Changing a nanobody round by round against a Clostridium DUF1904 protein

A glycine sits in an exposed helix of the DUF1904 domain-containing protein from Clostridium, the target of this study. Having no side chain, it leaves a low spot among bulkier neighbors, and a nanobody (VHH) of 117 residues was modelled lying across it. All structures and effects described here were predicted, and no binding measurements played any part.

Target sequence, possibly one domain of the protein: MPQIKIRGLKESEVCKISKDMVDELQTLLKCPREYFTIELIPTTLIKDGEVVAPYAFVEIGWFDRGQQTQDMVAGIVTKHVLETGHESVDIMFTAFKESSYYENGMHF

Starting nanobody: EVQLVESGGGLVQPGGSLRLSCAASGGTSDIDFMGWFRQAPGKEREFVAAILLIVGILAYADSVKGRFTISADNSKNTAYLQMNSLKPEDTAVYYCAKKETGSGFDWGQGTLVTVSS

In silico complex, binder last:
Amino acid sequence: MPQIKIRGLKESEVCKISKDMVDELQTLLKCPREYFTIELIPTTLIKDGEVVAPYAFVEIGWFDRGQQTQDMVAGIVTKHVLETGHESVDIMFTAFKESSYYENGMHF
Amino acid sequence: EVQLVESGGGLVQPGGSLRLSCAASGGTSDIDFMGWFRQAPGKEREFVAAILLIVGILAYADSVKGRFTISADNSKNTAYLQMNSLKPEDTAVYYCAKKETGSGFDWGQGTLVTVSS
Repeated sequence: MPQIKIRGLKESEVCKISKDMVDELQTLLKCPREYFTIELIPTTLIKDGEVVAPYAFVEIGWFDRGQQTQDMVAGIVTKHVLETGHESVDIMFTAFKESSYYENGMHF
Repeated sequence: EVQLVESGGGLVQPGGSLRLSCAASGGTSDIDFMGWFRQAPGKEREFVAAILLIVGILAYADSVKGRFTISADNSKNTAYLQMNSLKPEDTAVYYCAKKETGSGFDWGQGTLVTVSS
């Protein structure tokens, strides 16, 4: 159930990378394609009272599969974001707790 | 505390080749990132290629895919950028960057690549 939230990219960039990125992630994680969600989150960054340019930042919510798999997911996402021309990307993982994730009123 | 020494830049004709080297010293041999960025006159610095050493993944900007190849020699703590089929638009100062686990990025001083007749 990977939920991918992207900040600091343009909609055109996210559309451009999304298909190939999900193909690679699906091959690694071996979960149904419909489990992947990608959201572009419009962001206004404030630093010291001023609006500043956003940087590329990706949040990934998922059910944890260990550090090695997490590193591979981060690598795949990093590759695709850098290939759009961004200088860097930060990625943060949030592990879902099964008892805290509900689908149609039923938790996992 | 990591020091990066770049070499291999120069003047080359369109269609030519160059090989850039980036030797790192003063750091640990932990899992890290090594990569190349470039900045053309009047433009912002842009990503060129990287090795994501934790996972062994190679990344290339679309503008260089199929022409540039990044590699590393771990025994020498050195990354290489093989640049083939060079175009005038590849003219830039090329910077090496390295990141070790738990630290920020370290940058080289840059090496100039000029592609012109």

Residues are numbered sequentially along each chain, without an antibody numbering scheme. The glycine was the target's Gly75, in a helical stretch running from Asp71 to Glu83 and followed by a loop containing Glu87. The nanobody's CDR2 covered the helix with Leu52, Val55, Ile57 and Ala59. Its framework contributed Phe47 against the target's Leu82 and Glu83, Phe37 and Arg45 at Glu87, and Tyr60 and Lys65 at Glu83. The binder's Asp62 paired with the target's Lys16, while lying close to the like charge of Glu83. Each round was compared with the parent, the best design up to that point.

Round 1 made the change L52V in CDR2, where leucine had rested against the target's Gly75 and Thr78. The variant was predicted to bind the target worse, and the parent was kept. No reliable pose emerged, so its contacts could not be read. Valine is a carbon shorter and branches next to the backbone, and it probably could not reach as far into the low spot over the glycine.

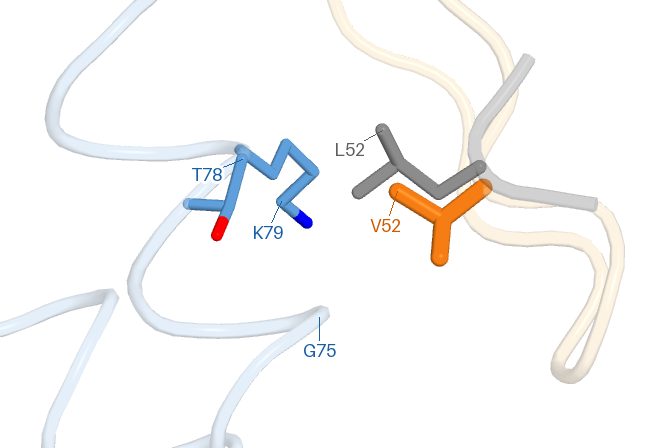
L52V beside the target's Gly75, Thr78 and Lys79, with the old side chain in gray, the new one in orange and target residues in blue. Throughout, dashed lines are the polar contacts of just the one model drawn; some don't hold up in repeat predictions, and the text doesn't count them.

Round 2 brought two changes to CDR3, K99Q+F105R, at positions where neither old residue had a steady contact with the target. The predicted outcome for binding was a large improvement, and the variant became the parent. Gln99 still made no lasting contact, but Arg105 formed a hydrogen bond to the backbone of the target's Glu87. A long, positively charged donor plausibly suits this acidic spot, although the round could not divide the credit between the two changes.

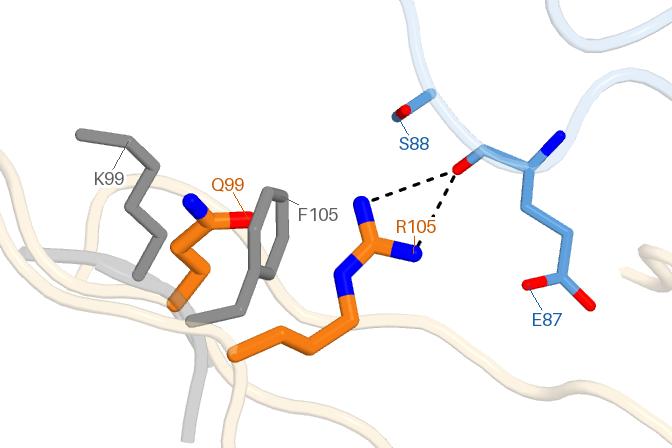
K99Q+F105R, with the target's Glu87 and Ser88.

Round 3 tried L52N, again replacing the leucine that lay on the target's Gly75 and Thr78. This left the nanobody a much weaker binder in the prediction, and it was dropped. The variant could not be placed with confidence. Asparagine has roughly the branching of leucine but ends in a polar amide, which would probably give up its water here without finding good partners.

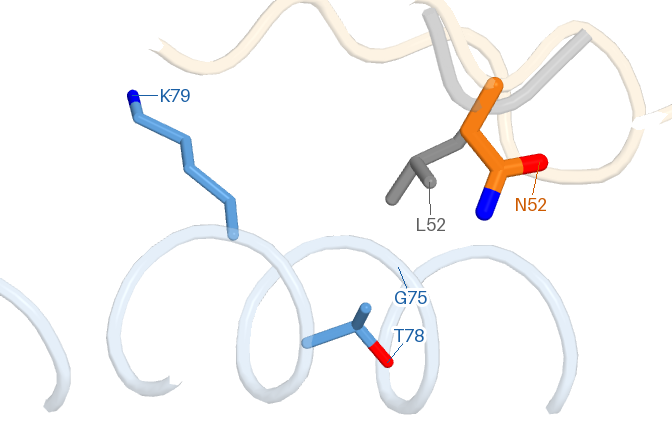
L52N laid onto the parent's pose, with the target's Gly75, Thr78 and Lys79.

Round 4 introduced A59R in CDR2, where the alanine touched the target's Lys79 and Glu83. The variant was expected to bind far worse and was set aside. It had no dependable pose. An arginine might seem a natural partner for Glu83, but a methyl group already reached the helix from this position, so there was probably little room for anything longer.

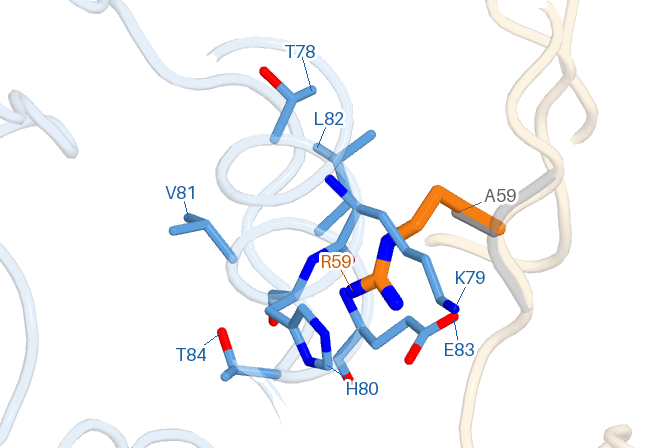
A59R laid onto the parent's pose, with the target's helix from Thr78 to Thr84, including Lys79 and Glu83.

In round 5 the change was T101R, at a CDR3 threonine with no stable target contact. The computed outcome was an improvement, and Arg101 was carried forward. The arginine made no stable contact either, so the contacts did not explain the gain. An effect on the loop's shape or a longer-range attraction to acidic target residues was possible, but neither was shown.

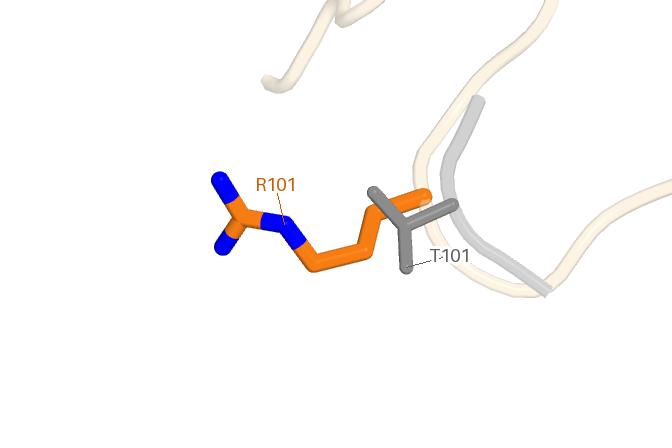
T101R, with no target residue close enough to be drawn.

Round 6 tested L53V, at a CDR2 leucine that did not consistently touch the target. It left the nanobody an equally good binder, as far as the prediction could tell, and the parent stayed. Val53 also remained clear of the target. The same substitution had been costly one residue earlier, a reminder that neighbors in a loop can have very different jobs.

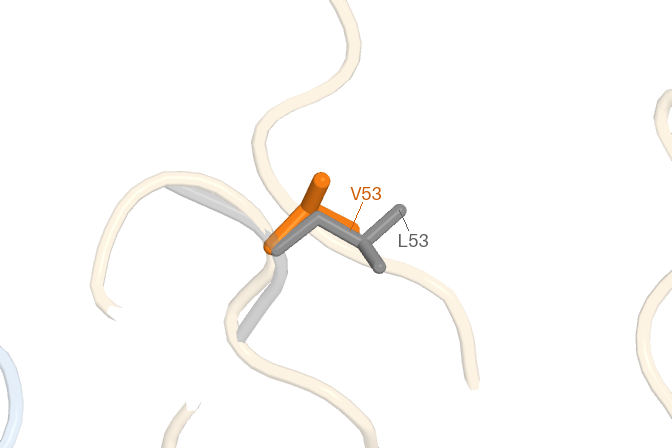
L53V, with no target residue within drawing range.

Round 7 made R105K, exchanging the arginine that donated a hydrogen bond to the backbone of the target's Glu87. The variant was predicted to bind about equally well, so Arg105 was retained. Lysine kept that bond, and the binder's Phe33 gained contact with the target's Leu82. Arginine's particular head group thus seemed dispensable when another long, positive donor took its place.

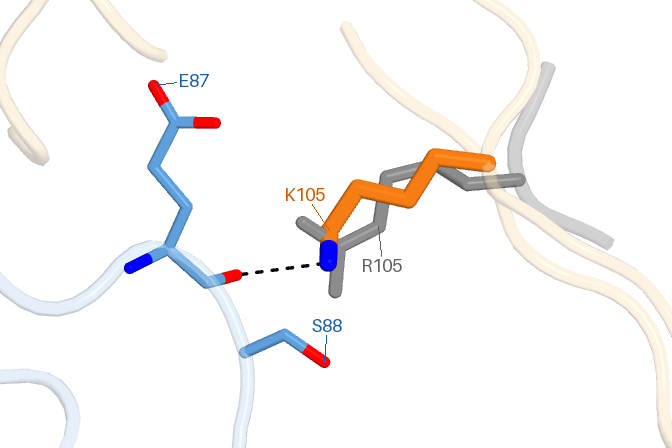
R105K, with the target's Glu87 and Ser88.

Round 8 combined A59E+R105F, replacing the alanine against the target's Lys79 and Glu83 and the arginine bonded to Glu87. The predicted outcome was a steep decline, and neither change was kept. No trustworthy pose was found. Glutamate would bring bulk and a negative charge close to Glu83, while the phenylalanine side chain could not donate a hydrogen bond. Either or both could have been responsible.

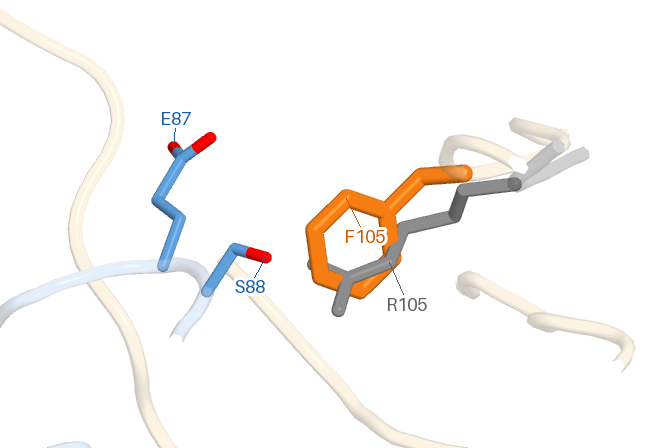
R105F from the A59E+R105F variant, laid onto the parent's pose, with the target's Glu87 and Ser88.

Round 9 tried R105Q, giving up the arginine at the backbone of the target's Glu87 for a neutral amide. This left a weaker binder in the model, and the parent stood. Gln105 only grazed Glu87 and lost the hydrogen bond, although the binder's Phe33 again met the target's Leu82. Because this change came alone, it showed that position 105 mattered to the prediction, probably through reach, positive charge or both.

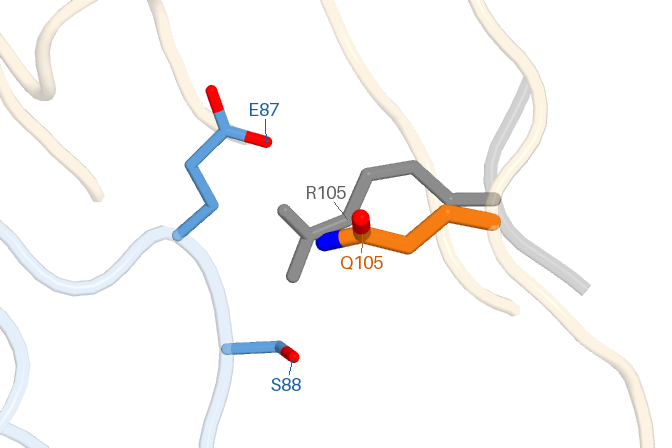
R105Q, with the target's Glu87 and Ser88.

Round 10 moved to CDR1 with D32Y, where the aspartate had no persistent contact with the target. The variant was predicted to bind better and became the new parent. Tyr32 had no persistent contact either, leaving the reason open. Removing a negative charge or steadying the nanobody's own loops might have helped, but these were only guesses.

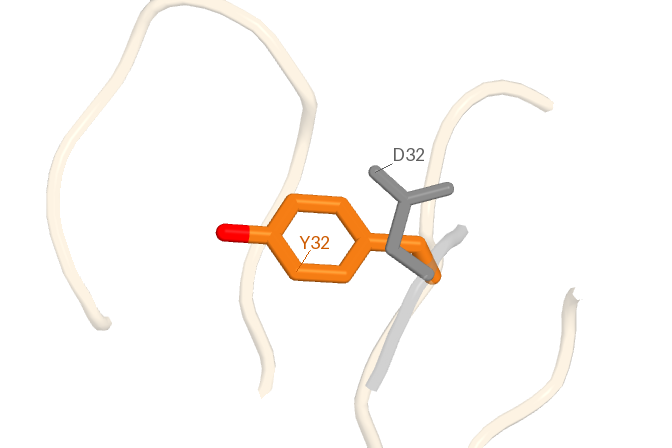
D32Y, with no target residue near enough to show.

In round 11 the change was L52Q, at the leucine covering the target's Gly75 and Thr78. The computed outcome was a large decline, and leucine stayed. This variant did have a readable pose, in which Gln52 held no steady contact and the binder's Ile57 lost its contact with the target's Ile76. Glutamine is long enough to reach, so its polarity was the likelier problem, and the disturbance appeared to spread along CDR2.

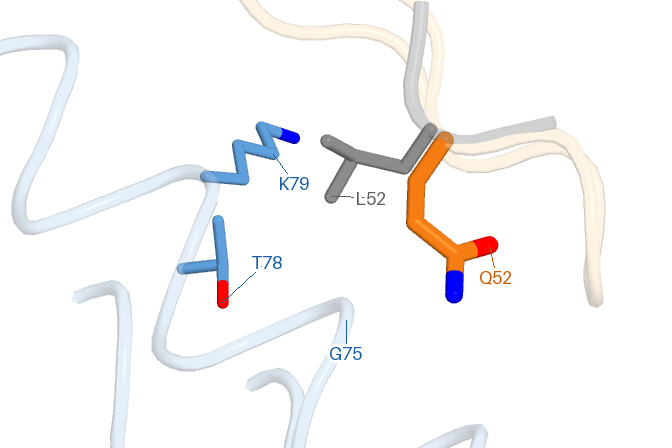
L52Q, with the target's Gly75, Thr78 and Lys79.

Round 12 tested A59D on its own, at the alanine facing the target's Lys79 and Glu83. It left the nanobody a far weaker predicted binder and was discarded. The model settled on no reliable pose. Aspartate might have paired with Lys79, but it would also have approached Glu83. With both a positive and a negative residue faring badly here, crowding or the burial of a charge was a better explanation than the sign of that charge.

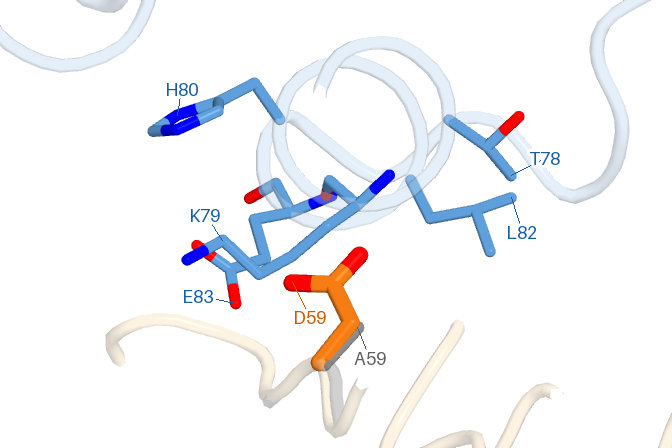
A59D laid onto the parent's pose, with the target's Thr78, Lys79, His80, Leu82 and Glu83.

Round 13 made V55L+I57S in CDR2. Val55 had lain on the target's Asp71 and Met72, and Ile57 on Gly75, Ile76 and Lys79. The variant was expected to bind much worse, and the parent was unchanged. Leu55 left Asp71 and spread over Met72, Gly75, Ile76 and Lys79, while Ser57 merely brushed Lys79. The binder's Leu52 lost Gly75 and gained Lys79, and new backbone hydrogen bonds joined its Phe47 to the target's Gly85 and its Asp62 to Glu83. These additions did not compensate, perhaps because the loop no longer fitted closely over the glycine. Neither change could be blamed alone.

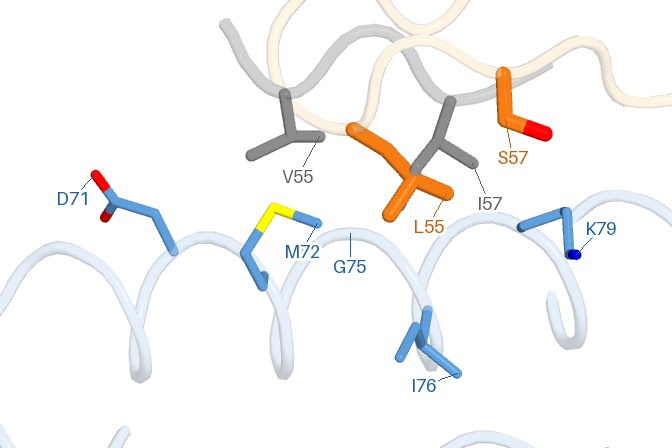
V55L+I57S, with the target's Asp71, Met72, Gly75, Ile76 and Lys79.

Round 14 paired L58D+R105H. Leu58 in CDR2 had only skimmed the target's Lys79 and Glu83, and Arg105 had bonded to the backbone of Glu87. The predicted outcome was a sharp decline, so both were rejected. Yet Asp58 skimmed the same residues, His105 kept the hydrogen bond, and the binder's Phe33 and Trp107 gained contacts with Leu82 and Glu87, respectively. The contacts alone did not account for the loss. Charge might have, since the pair added an acid near Glu83 and put a mostly neutral residue beside Glu87, but the two effects were not separated.

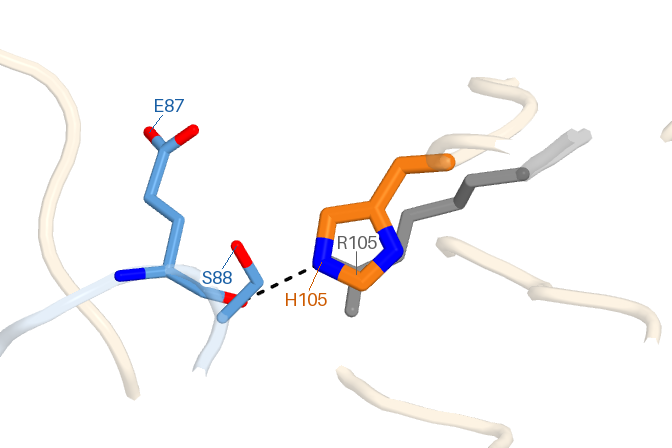
R105H from the L58D+R105H variant, with the target's Glu87 and Ser88.

Round 15 tried L58R, at the leucine in glancing contact with the target's Lys79 and Glu83. It left the nanobody about as good a binder by prediction, and the parent was kept. Arg58 touched the same residues just as lightly. The position apparently had room for a large side chain, but an extra positive charge brought no benefit there.

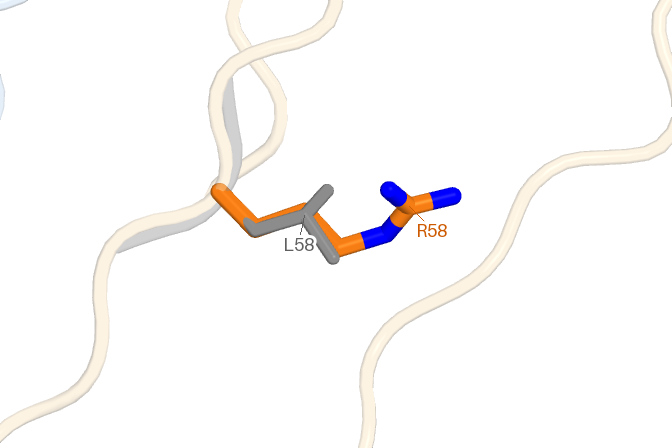
L58R, with no target residue close enough to be drawn.

Round 16 made L52G, removing the side chain that sat on the target's Gly75 and Thr78. The variant was predicted to bind far worse and was not adopted. It yielded no credible pose. A glycine facing a glycine would probably leave a gap and make the loop more flexible, in keeping with the need for a sizeable nonpolar group here.

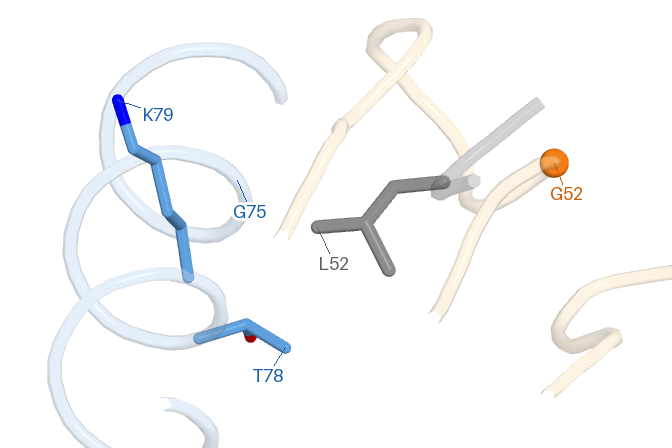
L52G laid out beside the target's Gly75, Thr78 and Lys79.

The best design overall was the parent established in round 10, carrying D32Y+K99Q+T101R+F105R. It was predicted to bind far better than the starting nanobody, with a confidently modelled interface.

Final nanobody: EVQLVESGGGLVQPGGSLRLSCAASGGTSDIYFMGWFRQAPGKEREFVAAILLIVGILAYADSVKGRFTISADNSKNTAYLQMNSLKPEDTAVYYCAKQERGSGRDWGQGTLVTVSS

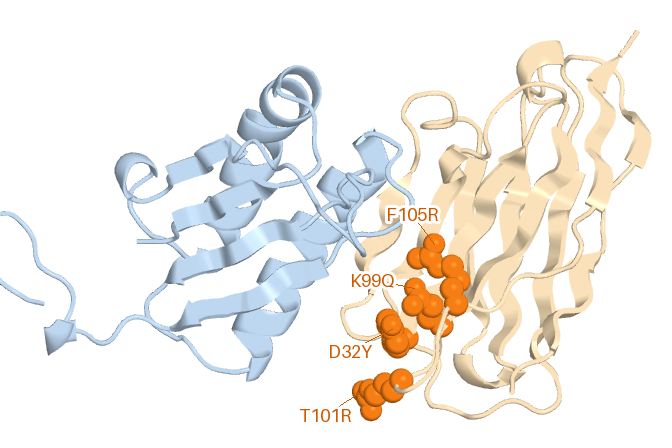
The final complex, with the target in pale blue, the binder in pale orange and the side chains that differ from the start as orange spheres.

For this target, the predictions favored a close, nonpolar CDR2 surface over the helix. The binder's position 52 wanted leucine on the target's Gly75 and Thr78, since smaller and polar replacements all lost ground. Val55 and Ile57 extended that surface and were best kept, though they were only changed together. Position 59 favored the small alanine against Lys79 and Glu83. Around this core, the framework's Phe37 and Phe47 supplied packing and Tyr60 a backbone hydrogen bond, while Arg45, Asp62 and Lys65 formed salt bridges with the target's Glu87, Lys16 and Glu83, respectively. Those framework residues were never varied.

At the target's loop, the predictions favored arginine or lysine at binder position 105, reaching the backbone of Glu87. Tyr32 and Arg101 helped for reasons the contacts did not reveal, and Gln99 was never judged alone. The things to avoid were shrinking position 52 or making it polar, putting a larger, charged residue at 59, and giving up the long, positive donor at 105.